User: What are the two sequences?

Advisor: The target is the putative HNH nuclease YajD from Macrococcus, possibly one domain of it: MSFFIGVIRVALYNQCAKTMCRELVEKPHKYCEKHRKDTTEREYNKNRYKYSKEYLAFYNSAIWRKKRNKIKRRDNYQCQRCKCNGIITVGTVVDHIIPTKVNWDKRLDDDNLQLLCQSCHNVKTREDEKKYKI

The starting design is an 83-residue minibinder: DIERILEELERAKDEVEDRIENAVKRKGRKLTKKEIEKEYDYLLREFAKIMDEYGFDDDDDEERLLKLIEKFFRKMDKKFLKR

The two are predicted to dock like this:
């Protein structure tokens, strides 16, 4: 092991992505064991807090998939914000007008759902974060 | 069959492009933004019918078709709206 460093070592290893760290890690890992634990756990805990089991189950559910497809057809695959501005753009994300974290009971209400393009969804997400402090 | 759906989408796009080009020839001027968006609205409604008839079992197939549709509109914008 210690004798063989050349091209094979580069092909099998990444350099740890933590700033100022020089340790090598086996692909596909991006962080060494020391930094993987700290960075990955923080990111995982943030995502876990954001995506509780209840929210994950809903978004993976057949009832949500059927509703999502219904809304795509209702909106003729058009981004509704672009349409209001006289621009025809393909919608790709079914958005909750009032976010599920703000009002869970409205998660399946047709009137609380709209089809957006990714750009309008990103903008709306930032607006919601300001409006609802989430 | 996804290849059949791809051909139907492309045929609808080509038909609308021909409609726009023929209208330009008849009018002797470029179409306004409003006129182009009316044709785009028609095209997306045709795409929605084609997509609905297909009935996706696989989210990957739907994603592939939506990316193709986005590409169609980018090309049409460059050709007819120059934006």
């Amino acid at each position: 092991m210690s004798f063989f460093i050349g091209v094979i070592r580069v092909a099998l290893y990444n350099q740890c992505a933590k700033t100022m760290c020089r340790e090598l890690v086996e692909k596909p890992h991006k962080y060494c064991e020391k930094h993987r634990k700290d960075t990955t756990e923080r990111e995982y805990n943030k995502n876990r807090y954001k995506y509780s089991k209840e929210y994950l189950a809903f978004y993976n559910s057949a009832i949500w998939r059927k509703k999502r497809n219904k809304i795509k057809r209702r909106d003729n695959y058009q981004c509704q914000r672009c349409k209001c501005n006289g621009i025809i753009t393909v919608g790709t994300v079914v958005d909750h007008i009032i976010p599920t974290k703000v009002n869970w009971d409205k998660r399946l209400d047709d009137d609380n759902l709209q089809l957006l393009c990714q750009s309008c969804h990103n903008v709306k997400t930032r607006e919601d974060e300001k409006k609802y402090k989430i | 069959d996804i290849e059949r759906i791809l051909e139907e989408l492309e045929r609808a796009k080509d038909e609308v492009e021909d409609r726009i080009e023929n209208a330009v020839k008849r009018k002797g001027r470029k179409l306004t933004k409003k006129e182009i968006e009316k044709e785009y609205d028609y095209l997306l409604r045709e795409f929605a019918k084609i997509m609905d008839e297909y009935g996706f079992d696989d989210d990957d197939d739907e994603e592939r078709l939506l990316k193709l549709i986005e590409k169609f509109f980018r090309k049409m914008d460059k050709k007819f709206l120059k934006r």

User: Where do they meet?

Advisor: Binder helix 2 lies against target loop residues Asn76, Tyr77, Gln78, Ile87, Ile88 and Val90. Helix 3 also reaches Tyr77 and Val90, and binder acids pair with the target's helical Arg68, Lys72 and Arg73. Every structure and binding effect described here is computed, not measured.

User: What do E37R and R45Q do to the starting design?

Advisor: They are predicted to be severely damaging. In helix 2, Glu37 lies against target Ile87 and Ile88 and hydrogen-bonds to the latter's backbone, while Arg45 sits near the like-charged target Lys83. Glutamine would ease that repulsion, but arginine may not replace the glutamate's bond. No reliable pose emerges.

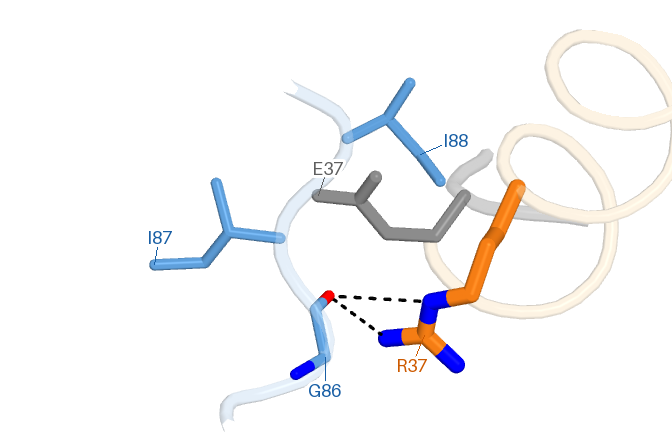
E37R near target Ile87 and Ile88, with the old side chain gray, the new orange and target residues blue. Throughout, dashed lines are the polar contacts of just the one model drawn; the text counts only contacts that most of the models share.

User: What about K33W with D41I?

Advisor: This design comes out far behind in the prediction, its placement uncertain. Both sit in helix 2, where Lys33 only grazes target Ile87 and Asp41 hydrogen-bonds to target Gln78. Isoleucine's side chain cannot make that bond, though tryptophan's bulk could also matter.

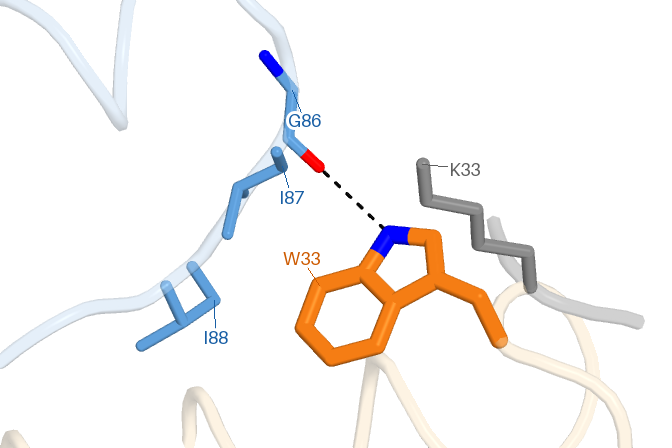
K33W near target Gly86, Ile87 and Ile88.

User: And E37L with I69Q?

Advisor: The pair is predicted to be very damaging and yields no trustworthy complex. Leucine gives up Glu37's hydrogen bond, and glutamine puts a polar group where helix 3's Ile69 meets the hydrophobic target Val90. Either could be responsible.

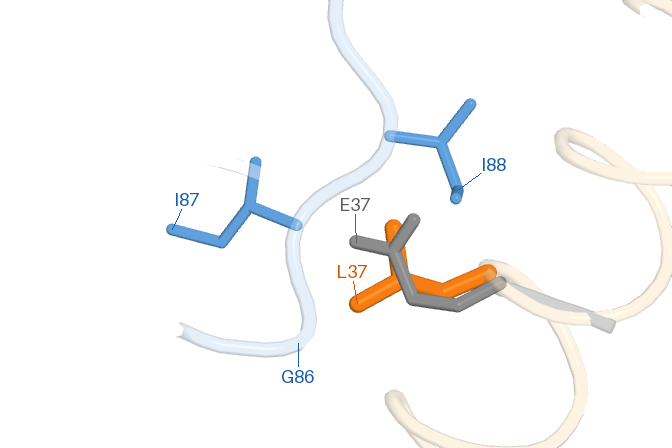
E37L laid onto the earlier pose, near target Ile87 and Ile88.

User: How do K33Q and D52T fare?

Advisor: They come out ahead in the prediction, and this design becomes the running best. Gln33 still just brushes target Ile87. Thr52, in helix 2, stays against target Arg73 without the aspartate's salt bridge, and binder Phe73 loses touch with target Val90. The contacts don't explain the gain.

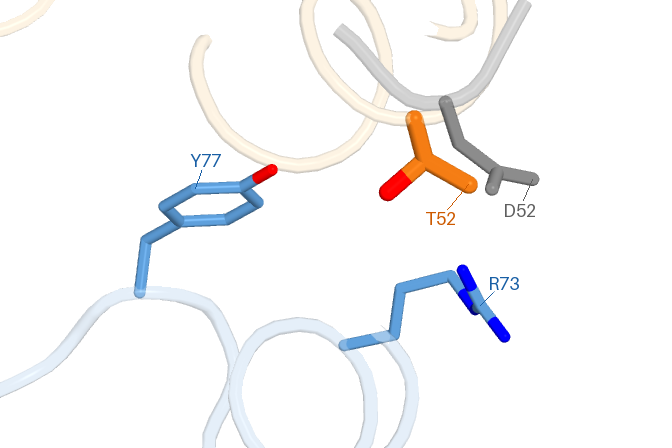
D52T beside target Arg73 and Tyr77.

User: What happens with Q33M and A48V?

Advisor: The design falls far behind the running best in the prediction, with no dependable pose. Gln33 is peripheral, but helix 2's Ala48 nestles against target Asn76 and Tyr77, where branched valine may not fit.

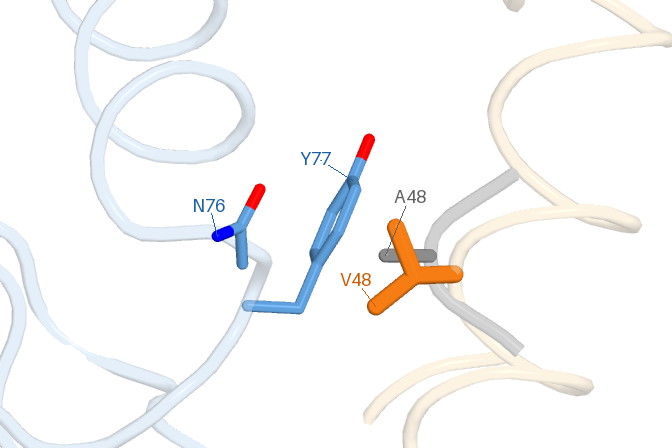
A48V beside target Asn76 and Tyr77.

User: What about E10Q and F73M?

Advisor: Together they are predicted to be advantageous, and both carry forward. Position 10, in helix 1, has no stable target contact either way. In helix 3, flexible Met73 reaches target Val90, which Phe73 had stopped doing. Binder Arg45 and Glu62 gain contacts with target Asn76 and Asn69 respectively, while binder Leu44, Thr52 and Asp59 lose some. Better hydrophobic fit is plausible, but neither mutation is isolated.

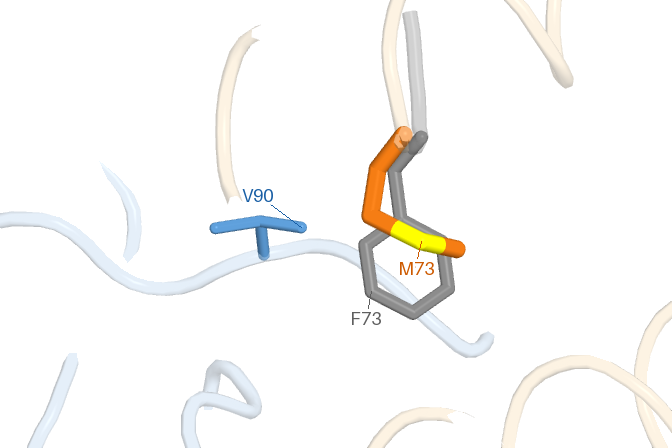
F73M beside target Val90, with the old binder laid onto the new pose.

User: And R45Q with D59I?

Advisor: These come out far behind in the prediction. Gln45 hardly reaches target Asn76, on which Arg45 rests. In helix 3, Ile59 still touches target Arg65 but loses Asp59's salt bridge to it. Those losses may outweigh any relief from repulsion by target Lys83.

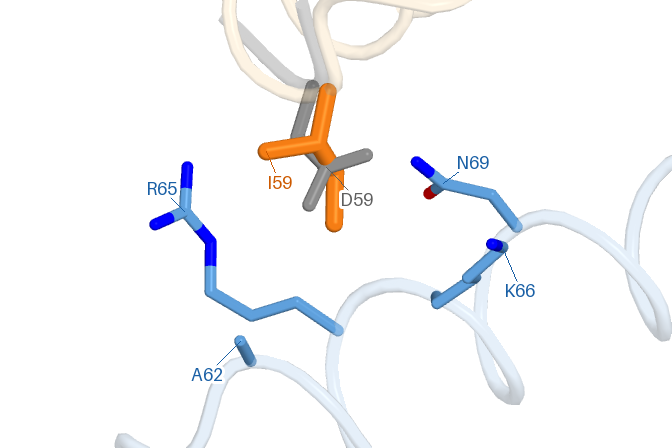
D59I near target Arg65, Lys66 and Asn69.

User: What do L44K and M73K do?

Advisor: They are predicted to be highly damaging, leaving the binding mode unresolved. Helix 2's Leu44 touches target Gln78 and joins Met73 against target Val90. Lysines would bring charge into this hydrophobic contact, on an already basic target.

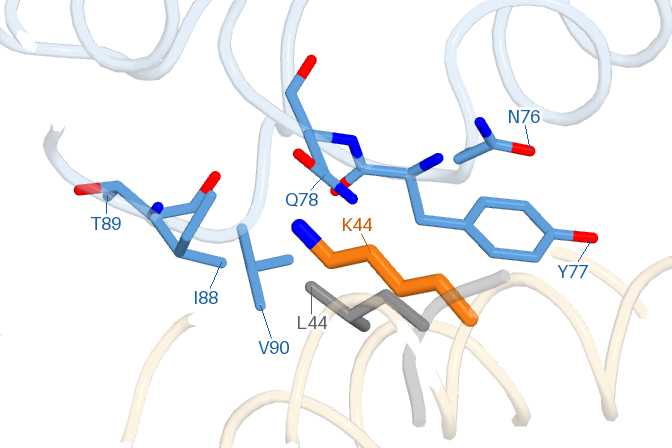
L44K laid onto the earlier pose, near target Gln78, Ile88 and Val90.

User: How about F56V?

Advisor: It is predicted to be advantageous and joins the running best. Loop residue Phe56 has no lasting target contact, whereas Val56 makes a backbone hydrogen bond to target Arg73. Binder Met51 now touches Arg73 too, although binder Glu63 loses a salt bridge to target Arg68. The smaller side chain may let the loop settle closer.

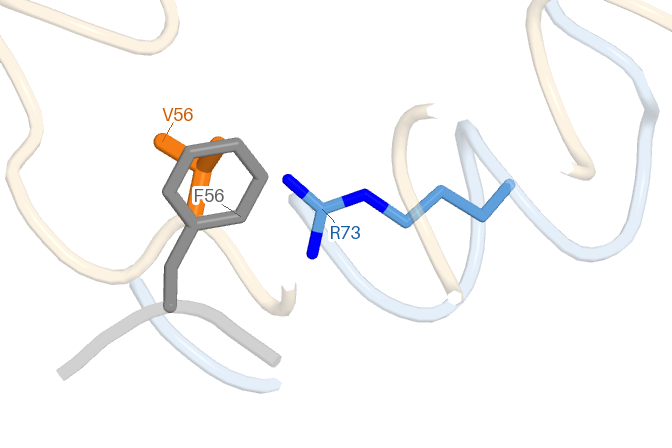
F56V beside target Arg73.

User: And R45H with A48Y?

Advisor: In the prediction this design comes out far behind, without a credible pose. Both positions face target Asn76. Histidine lacks arginine's reach, and tyrosine probably crowds the space alanine occupies beside target Tyr77.

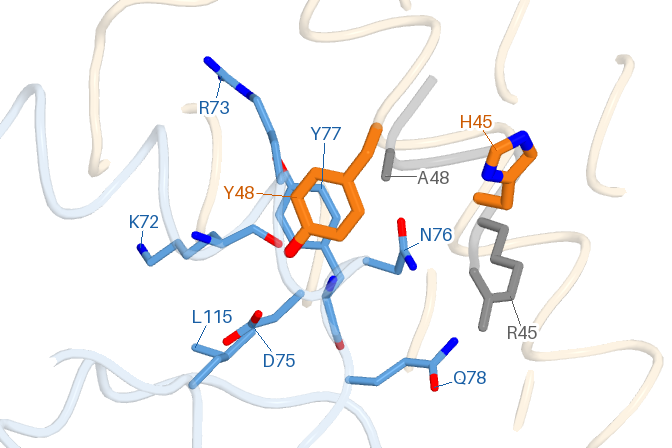
A48Y and R45H laid onto the earlier pose, near target Asn76 and Tyr77.

User: What about R45K and E70K?

Advisor: They are predicted to be tolerated, with no real gain, so the running best stands. Lys45 keeps arginine's contact with target Asn76, and helix 3's Lys70 lies on target Val90 and Thr92 as glutamate does. That suggests position 70 contributes through its carbon chain more than its charge.

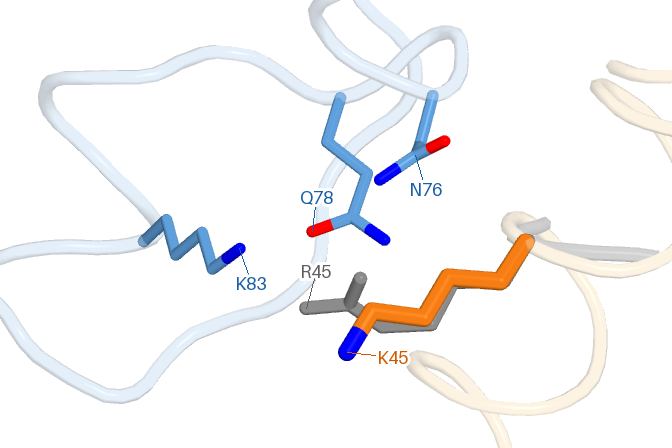
R45K near target Asn76, Gln78 and Lys83.

User: How do M51H and M73A fare?

Advisor: The prediction puts them far behind and cannot place the binder with confidence. Helix 2's Met51 lies across target Arg73 and Tyr77, where histidine would be stiffer and more polar. Ala73 is probably too short to cover target Val90.

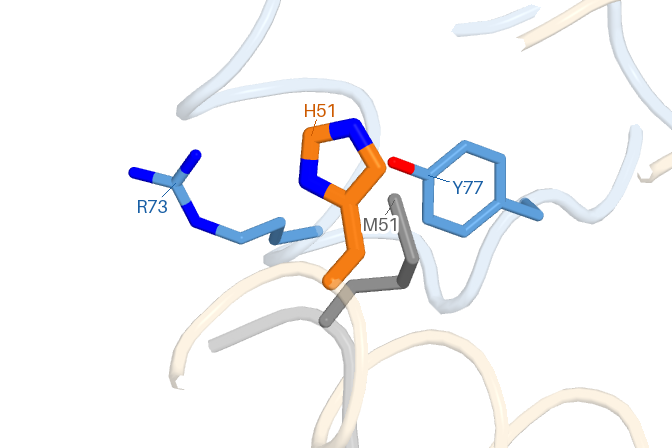
M51H beside target Arg73 and Tyr77.

User: And V16T with R83Q?

Advisor: This pair is predicted to be damaging. Neither valine nor threonine at helix 1's position 16 holds a target contact. The binder's terminal Arg83 skims target Ile87 and Ile88, and glutamine does not. Binder Glu37 also loses its Ile87 contact and its bond to the Ile88 backbone, which may explain the decline.

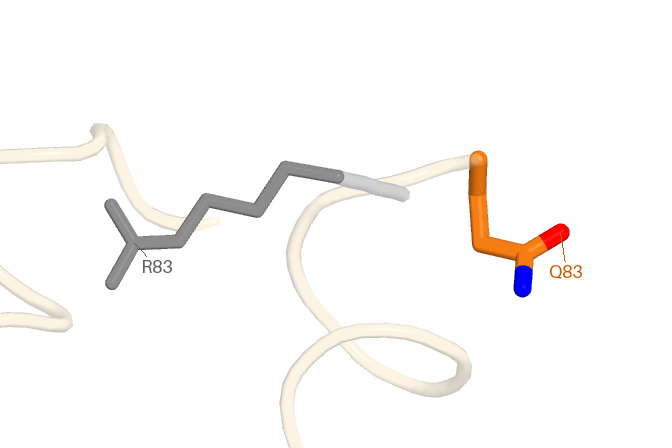
R83Q with the old binder laid onto the new pose, and no target residue close enough to draw.

User: What do D41N and E62Y do?

Advisor: They come out far behind in the prediction, with no convincing arrangement. Helix 3's Glu62 forms a salt bridge with target Arg73 and a hydrogen bond with target Tyr77, and tyrosine cannot supply that charge. Asn41 could still bond to target Gln78, but also removes an acid.

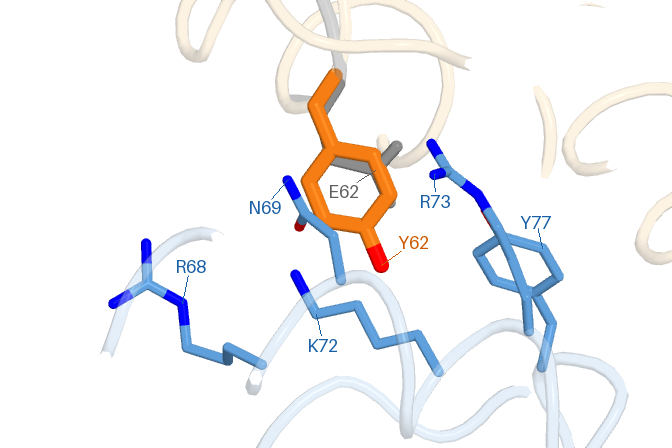
E62Y laid onto the earlier pose, near target Asn69, Arg73 and Tyr77.

User: What about D59S and E62S?

Advisor: The serines are predicted to be strongly damaging. Ser59 touches target Arg65 but loses the salt bridges to it and target Arg68. Ser62 hydrogen-bonds to target Asn69, giving up the links to target Arg73 and Tyr77. This basic helix appears to need acidic partners.

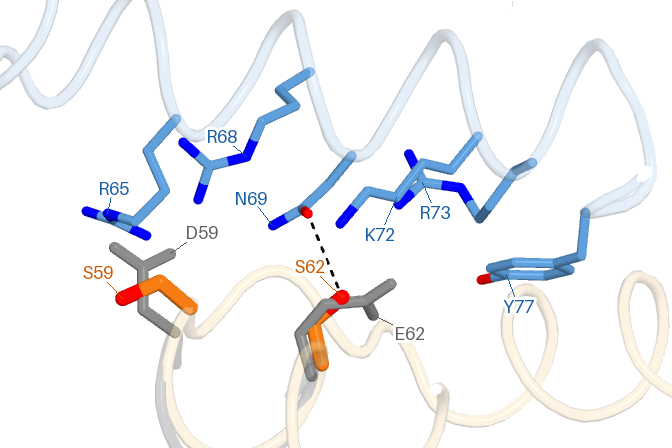
E62S and D59S near target Arg65, Arg68, Asn69 and Arg73.

User: And L66E?

Advisor: It is predicted to be tolerated, about level with the running best, and is not kept. In helix 3, Leu66 rests on target Tyr77 and Thr92, whereas Glu66 forms a salt bridge with target Lys72. Binder Glu62 loses its bond to Tyr77, so gains and losses may cancel.

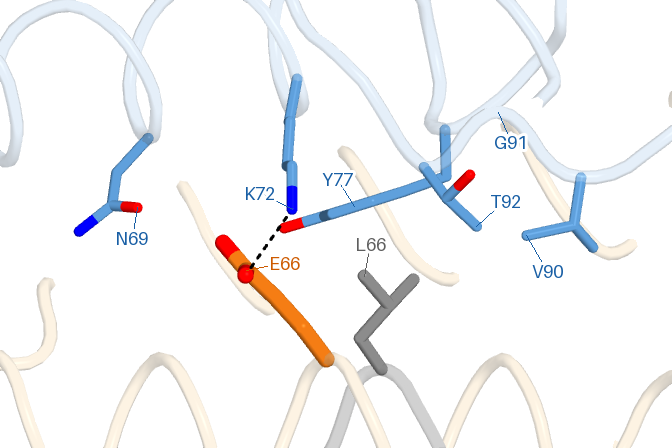
L66E near target Lys72, Tyr77 and Thr92.

User: How about Q33H with D41K?

Advisor: That design comes out far behind in the prediction, and its pose is unreliable. Gln33 has little contact to lose. Lysine, however, reverses the charge of Asp41, which bonds to target Gln78, and target Lys83 nearby could repel it.

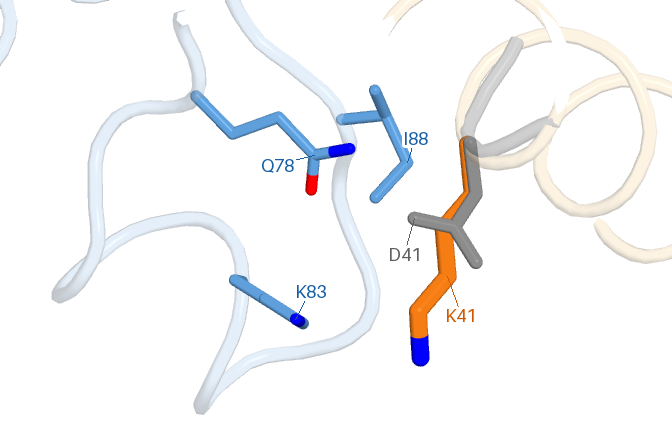
D41K laid onto the earlier pose, near target Gln78, Lys83 and Ile88.

User: What happens with R45Y and V56P?

Advisor: They are predicted to be severely damaging, and no firm pose results. Tyrosine puts a rigid ring where flexible Arg45 meets target Asn76. Proline restricts the backbone and may distort the loop through which Val56 bonds to target Arg73.

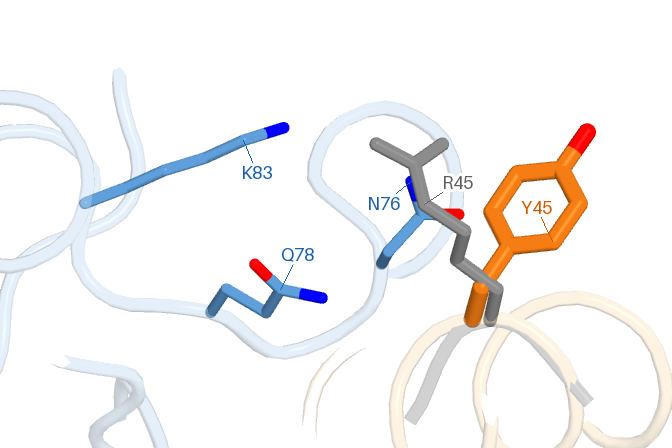
R45Y laid onto the earlier pose, near target Asn76, Gln78 and Lys83.

User: And R45K with A48S?

Advisor: These come out behind in the prediction. Lys45 still touches target Asn76. Ser48 keeps alanine's contacts and adds hydrogen bonds to Asn76 and the target Arg73 backbone, but binder Glu62 loses its bond to target Tyr77. Since R45K was tolerated alongside E70K, serine is the likelier cause, perhaps because burying a hydroxyl costs more than its bonds return.

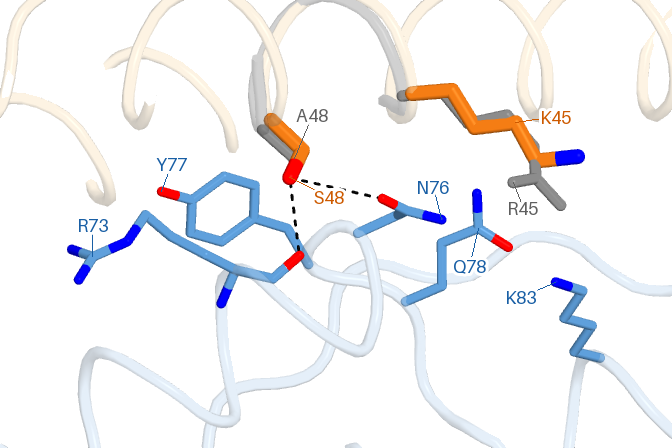
A48S and R45K near target Arg73, Asn76 and Tyr77.

User: Which design is best overall?

Advisor: The one carrying E10Q, K33Q, D52T, F56V and F73M. It comes out far ahead of the start in the prediction, with a confidently modelled interface: DIERILEELQRAKDEVEDRIENAVKRKGRKLTQKEIEKEYDYLLREFAKIMTEYGVDDDDDEERLLKLIEKFMRKMDKKFLKR

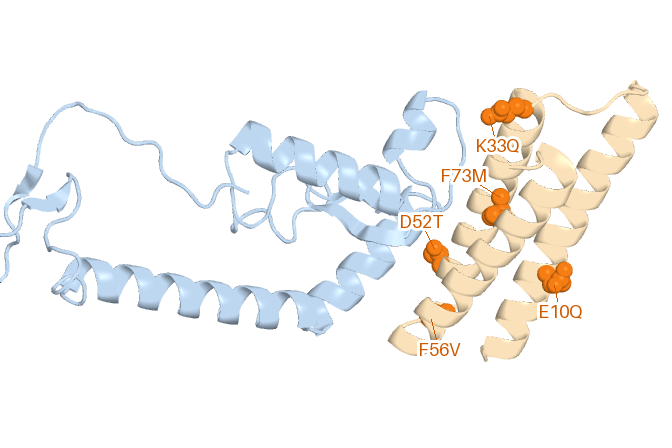
The final complex, with the target pale blue, the binder pale orange and changed side chains as orange spheres.

User: What does this target want from a binder?

Advisor: The predictions favor acids at binder positions 59 and 62, facing target Arg65, Arg68 and Arg73, with Glu37 bonding to the target Ile88 backbone and Asp41 to target Gln78. They favor hydrophobic binder residues Leu44, Ile69 and Met73 around target Val90, and Met51 on target Tyr77. Binder position 48 does best as alanine, 45 as a long basic residue, and 56 as valine rather than phenylalanine. Positions 66 and 70 allow some variation.

They disfavor removing those acids, putting polar groups around target Val90, enlarging binder Ala48 and placing proline at 56. Most mutations came in pairs, so these preferences are largely inferences.